The binder covers a mostly helical surface of a STAS domain-containing protein from Streptomycetaceae, where leucines and small residues lie among loops and scattered charges. The binder itself is an 80-residue miniprotein of three helices.

Target sequence: MNEAGGTVPLNLSTRRVDGWALAEVAGELDLVTCSQLKGFVGEILADCREPVRLIVNLAEVTFCDAHGLGILAGIHGRARRQGHRVRFVCPEGPVRRLFRLLKGTHALPLYGTMGDALAANDDLM

Starting binder: SKKEDYKLLADFLMKQHEKFIKYLDKNKELSKEEKAEAYKKFLESQFKIALDVIKKKNDPEKLEEVKETMKSFMKFIKEN

Modelled complex:
């Protein structure tokens, strides 16, 4: 029985809320799935003539390793260079644990909830 | 197939990563700073393993993808 790729692809979807593009990410971030997320975000960013406001929601990510981290860092770095704004929703879970172990939870714009990510500019007080 | 081989590689790397996390969690002798440094070195070794396997598979598109991902990771850990 020839099953195409013994791996489960990411579940990726997008929607828009009040000027934000939201990328919903579920599943595993690893060397097998890294191109899928990179391509998905690339399409979102290319779909706009103006700078994009993007929230990447990682709440349903069940595994993340160095490859996953590299993709997230790469998304952030390229978006910044292109004038886009990117925020990451990263509640307690595998991704948050990875950042804590690396002592890098402040290195990306991580928010505990979608509500926090959407409200951050309005709630700086 | 290459797809099946990459899945086996991903599963191997995941198992090693889980073992390393358990080791760090149980370790009472290393400081938080020392654990972070050890983890960074472990993750670098994970990329080296992946790159070596992909080179043997003669898959230049995947190799470039993983190299770019590694560069982003290395920039992140150097800056933090």
């Amino acid at each position: 029985m020839n099953e195409a790729g013994g791996t489960v692809p990411l579940n990726l979807s997008t929607r828009r809320v009040d000027g934000w593009a939201l990328a919903e990410v579920a599943g595993e971030l690893d060397l097998v799935t890294c191109s899928q997320l990179k391509g998905f975000v690339g399409e979102i960013l290319a779909d706009c003539r103006e700078p994009v406001r993007l929230i990447v929601n990682l709440a349903e990510v069940t595994f993340c390793d160095a490859h996953g981290l590299g993709i997230l860092a790469g998304i952030h770095g390229r978006a910044r260079r292109q004038g886009h704004r990117v925020r990451f929703v990263c509640p307690e879970g595998p991704v948050r644990r990875l950042f804590r172990l690396l002592k890098g939870t402040h290195a990306l714009p991580l928010y505990g909830t979608m509500g926090d990510a959407l409200a951050a500019n309005d709630d700086l007080m | 197939s290459k797809k099946e081989d990459y899945k086996l590689l991903a599963d191997f790397l995941m198992k090693q990563h889980e073992k390393f996390i358990k080791y760090l969690d149980k370790n009472k002798e290393l400081s938080k700073e020392e654990k972070a440094e050890a983890y960074k070195k472990f993750l670098e070794s994970q990329f080296k393993i992946a790159l070596d396997v992909i080179k043997k598979k003669n898959d230049p598109e995947k190799l470039e993808e993983v190299k770019e991902t590694m560069k982003s990771f290395m920039k992140f850990i150097k800056e933090n």

Every structure and outcome here comes from computer prediction, not measurement. Each step makes one or two replacements in the baseline, the best binder so far, and is compared with it. Residues belong to the binder unless marked as the target's.

## Step 1: A10H and Y39W

A10, in helix 1, grazes target D30, L31 and V32. Y39, in helix 2, rests on target L98, L101 and L102. Assuming the binder acquires A10H and Y39W, the complex is predicted to be much less stable. No reliable binding mode emerges. Both side chains grow, so crowding at either site is plausible.

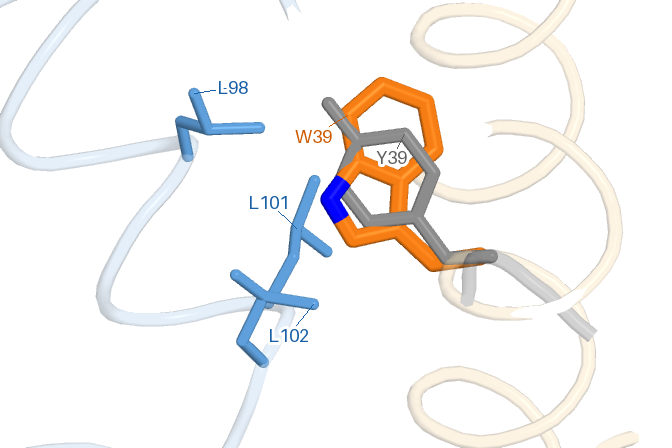
Y39W beside target L98, L101 and L102, with the old side chain gray, the new one orange and target residues blue. Throughout, dashed lines are the polar contacts of just the one model drawn; the description keeps to bonds found in a majority of the models.

## Step 2: Y39Q and K40N

Y39 covers those three leucines, while neighboring K40 only brushes target L102. Should Y39Q and K40N be adopted, the target is expected to be held far more weakly. The binder's placement becomes uncertain. Glutamine may cover the leucines poorly, though K40N could also contribute.

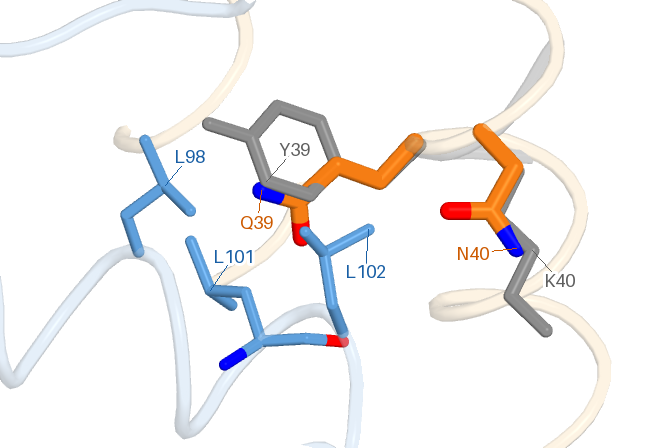
Y39Q and K40N, overlaid on the baseline pose, with target L98, L101 and L102.

## Step 3: I21V and K40R

I21, in helix 1, lies against target L101, and K40 skims target L102. The variant with I21V and K40R is a weaker binder in the prediction. Both contacts persist, and E65 gains a hydrogen bond to target S35. Valine offers less nonpolar surface, but the contacts do not clearly explain the loss.

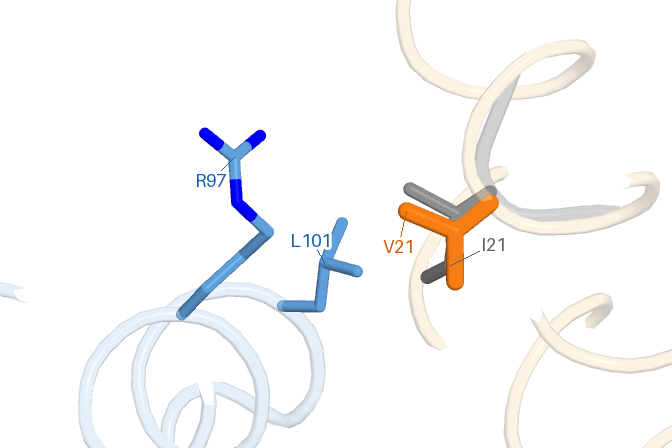
I21V with target R97 and L101.

## Step 4: H17L and L43R

H17, in helix 1, lightly touches target F63 and C64; L43, in helix 2, sits against target A66 and L102. With H17L and L43R, the modelled complex is much less stable. It has no dependable pose. Burying arginine's charge among nonpolar groups is probably costly, although losing histidine may matter too.

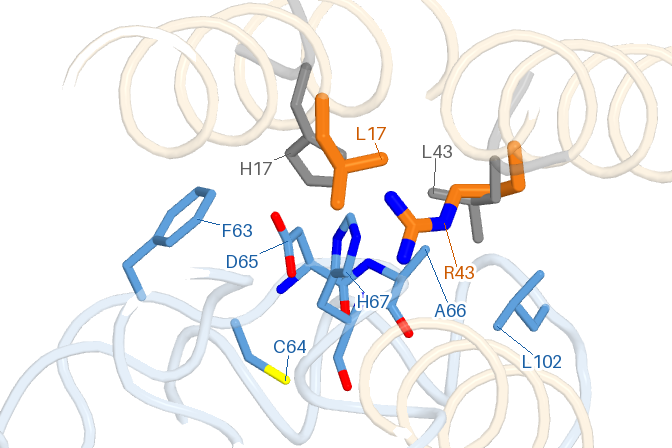
L43R and H17L, overlaid on the baseline pose, with target F63, C64, A66 and L102.

## Step 5: A10L and E65N

A10 lies at the edge of target D30, L31 and V32, and E65, in helix 3, meets target S35. Should A10L and E65N be adopted, the predicted grip on the target weakens. The docking is uncertain. As in step 1, position 10 may lack room, but neither step tests it alone.

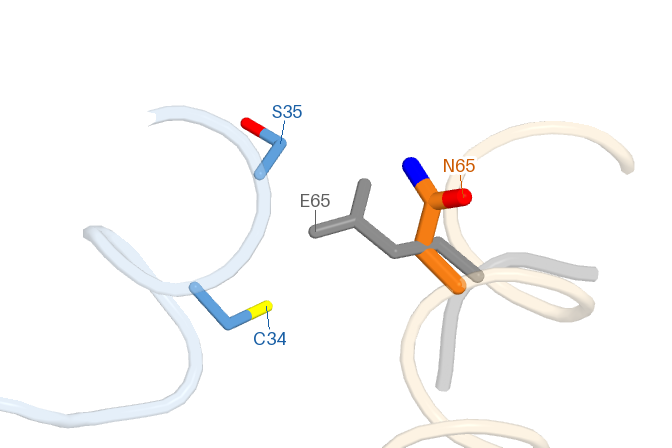
E65N, overlaid on the baseline pose, with target C34 and S35.

## Step 6: K7F and E65Y

K7, in helix 1, leans on target T7, and E65 on target S35. The variant carrying K7F and E65Y is computed to be a far weaker binder. No convincing arrangement is found. Aromatic rings may fit badly beside these small polar partners.

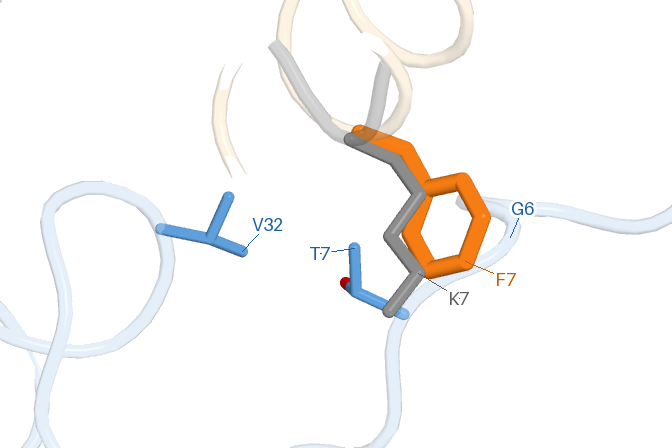
K7F, overlaid on the baseline pose, with target G6, T7 and V32.

## Step 7: Q46N

Q46, in helix 2, has no consistent contact with the target. Assuming the binder acquires Q46N, the complex is expected to be much less stable. Removing one methylene leaves the pose unresolved, which the contacts do not explain. Asparagine favors helices less than glutamine does, so the binder's own fold may suffer.

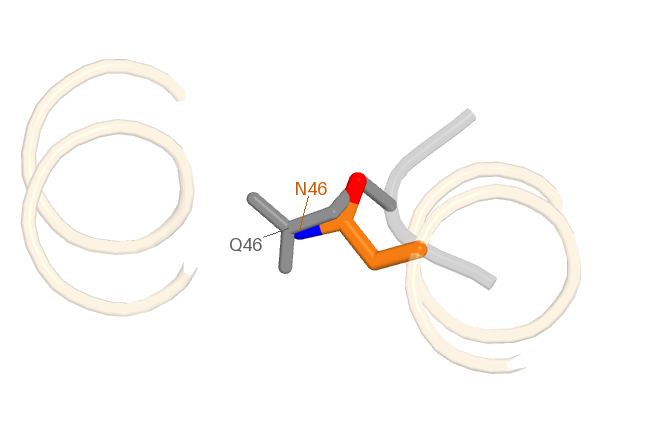
Q46N, with no target residue close enough to draw.

## Step 8: K3Q and K7E

K3, near the start of helix 1, has no lasting partner, while K7 touches target T7. Should K3Q and K7E be adopted, the target is predicted to be held about equally tightly. Q3 grazes target V32, and E7 hydrogen-bonds to the backbone of target T7. This edge seems tolerant of polar substitutions, but the starting design remains the baseline.

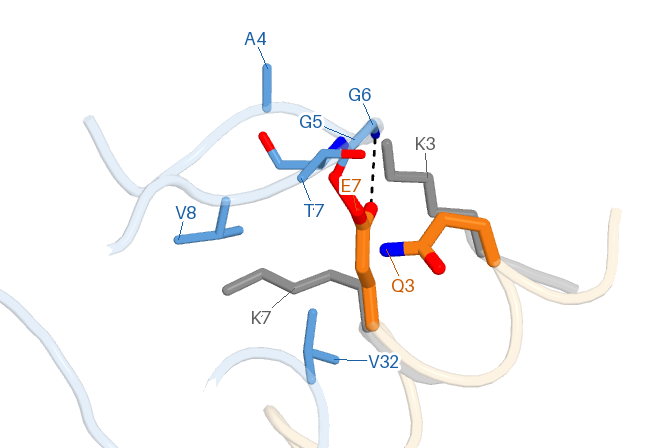
K7E and K3Q with target G6, T7 and V32.

## Step 9: M14K

M14, in helix 1, rests against target F63. As a variant of the baseline, M14K is a far stronger predicted binder, and it is carried forward. Lysine keeps that contact through its hydrocarbon stem and forms a salt bridge with target E28. Elsewhere, D25 pairs with target R97, K40 settles against target L102, and K75 no longer sits near the like-charged target R81. The gain may reflect this wider adjustment as well as the bridge itself.

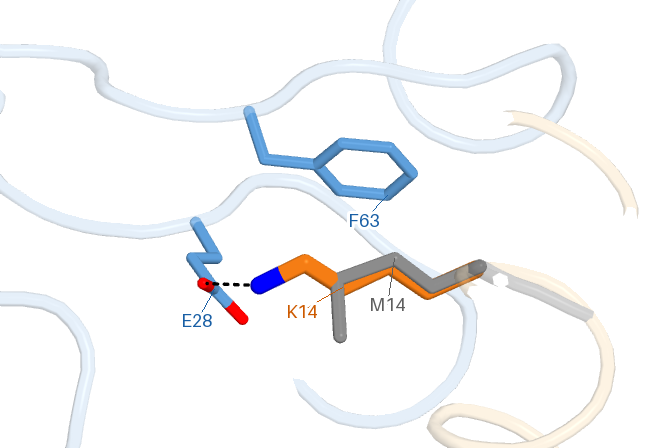
M14K with target E28 and F63.

## Step 10: H17F and E65M

H17 now lies against target F63, and E65 still meets target S35. With H17F and E65M, the computed complex is much less stable. Yet F17 touches target F63 and D65, and M65 reaches target C34, S35, K38 and I71, while K62 loses its packing against target L31. Nonpolar groups beside charged residues may be unfavorable: more contact need not mean a better fit.

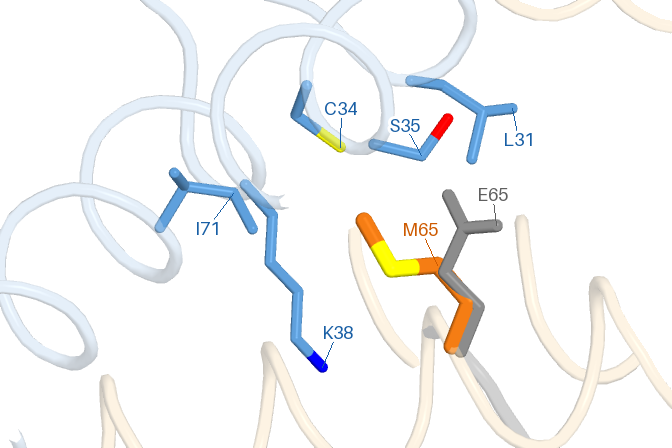
E65M with target C34, S35, K38 and I71.

## Step 11: Y39H

Y39 spans target L98, L101 and L102. Should Y39H be adopted, the target is expected to be held far more weakly. No trustworthy pose remains. The smaller, more polar ring may give up coverage of the leucines without finding a compensating partner.

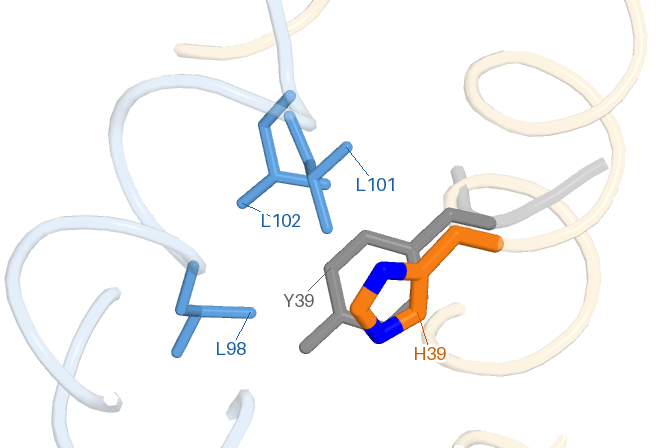
Y39H with target L98, L101 and L102.

## Step 12: L13T and D25E

Both sites are in helix 1: L13 brushes target H67, and D25 forms a salt bridge with target R97. The variant with L13T and D25E is a stronger binder in the model and becomes the baseline. T13 skims target D65, and E25 keeps the bridge. A10 and A36 gain packing against the target, S72 and F76 lose some, and K75 again approaches target R81. Glutamate's longer reach and better helix propensity may help, but the two effects cannot be separated.

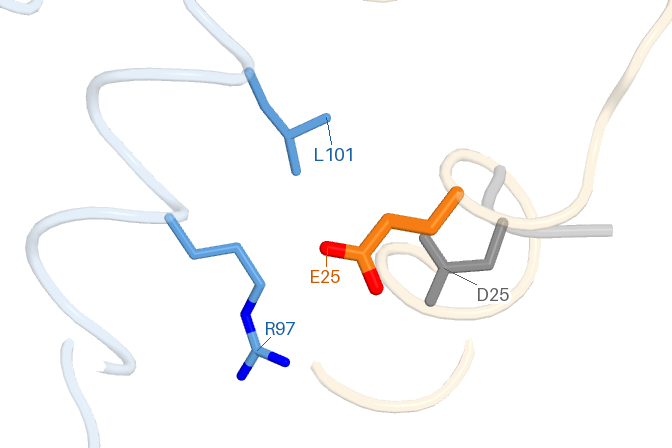
D25E with target R97 and L101.

## Step 13: K14M

K14 contacts target F63 and pairs with target E28. Assuming the binder acquires K14M, the complex is predicted to be about as stable as before. Methionine keeps F63 and loses the bridge, while S72 regains target G70. The bridge thus appears dispensable in this background, despite step 9. The baseline keeps K14.

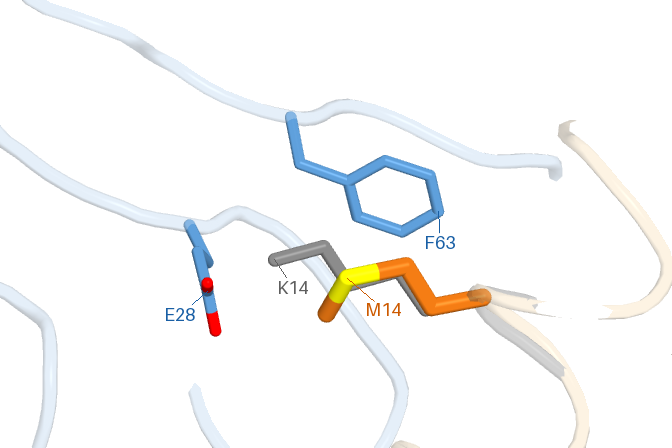
K14M with target E28 and F63.

## Step 14: E33R and F73Y

E33, in helix 2, forms a salt bridge with target K103; F73, in helix 3, rests on target L69. Should E33R and F73Y be adopted, the modelled hold on the target is far weaker. R33 puts positive charge beside K103, and Y73 keeps L69 but brings a hydroxyl to a nonpolar contact. Either could outweigh the packing gained by K7 and V66.

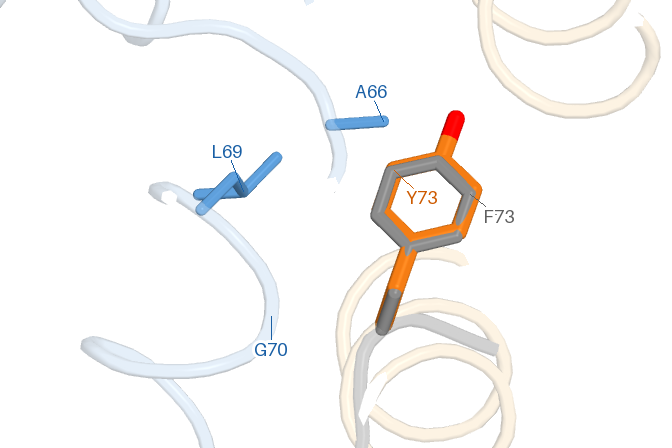
F73Y with target A66, L69 and G70.

## Step 15: K14L and S72I

K14 engages target E28 and F63, while S72, in helix 3, grazes target G70, A73 and G74. The variant with K14L and S72I is predicted to be a far weaker binder. L14 retains only F63, and I72 presses against A73 and G74. Since step 13 tolerates losing the bridge, branched side chains fitting poorly at either site are a likelier cause.

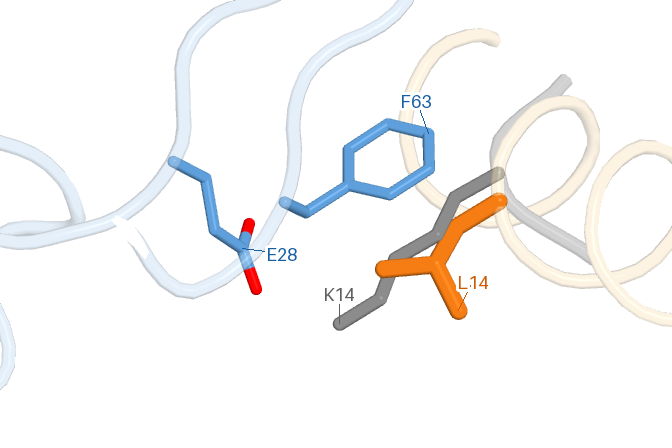
K14L with target E28 and F63.

## Step 16: Y39D

Y39 still covers target L98, L101 and L102. Assuming the binder acquires Y39D, the complex is expected to be about as stable as before, so the baseline stands. D39 touches L101 and bridges to target R97, and Q46 hydrogen-bonds to the backbone of target A66, while E25 and E33 lose their salt bridges. Charge pairing, unavailable to glutamine or histidine here, may offset the lost leucine coverage.

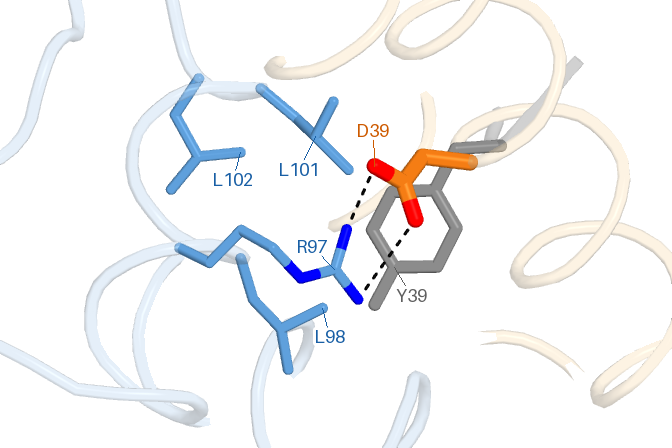
Y39D with target R97, L98, L101 and L102.

## Step 17: Y39L and I77V

Y39 lies on the same leucines, and I77, in helix 3, has no regular target contact. Should Y39L and I77V be adopted, the target is predicted to be held more tightly, and both are kept. L39 contacts all three leucines, while V77 stays clear of the target. H17 and Q46 gain hydrogen bonds to the backbones of target C64 and A66, respectively. Compact leucine may let the helices seat more closely, though I77V could contribute.

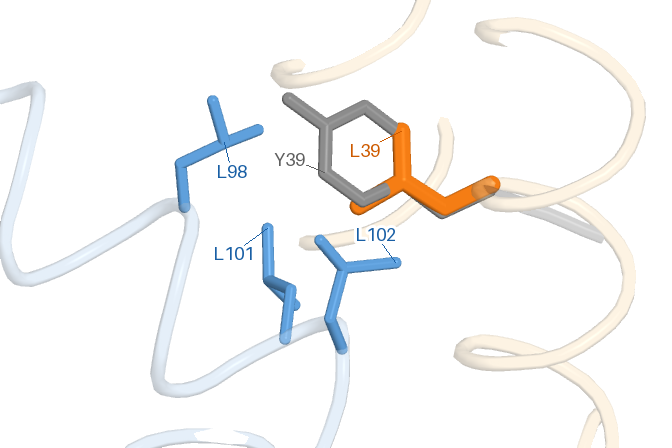
Y39L with target L98, L101 and L102.

## What the target asks of a binder

The best design carries L13T, M14K, D25E, Y39L and I77V. Its interface is confidently modelled, and its predicted binding is far stronger than that of the starting design.

Final binder: SKKEDYKLLADFTKKQHEKFIKYLEKNKELSKEEKAEALKKFLESQFKIALDVIKKKNDPEKLEEVKETMKSFMKFVKEN

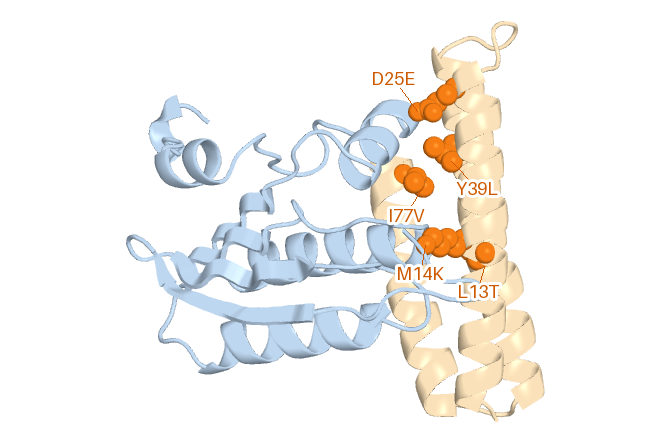
The final complex, with the target pale blue, the binder pale orange and side chains that differ from the start as orange spheres.

The predictions favor a nonpolar center: I21, L39 and L43 against the target's leucines at 98, 101 and 102, with F47, F73 and F76 covering target A66, H67, L69 and F99. At position 39, leucine or tyrosine covers the patch, and aspartate is tolerated, apparently through target R97.

Around this center, they favor a long, unbranched side chain at 14 over target F63, acids at 25 and 33 facing target R97 and K103, and H17 and Q46 reaching the target's backbone. E65 is best retained, although it was only changed in pairs.

The clearest replacements to avoid are Y39H and Q46N, each predicted to be very damaging alone. Paired replacements also caution, less firmly, against extra bulk at 10, 39 or 72, positive charge at 33 or 43, and a hydroxyl at 73.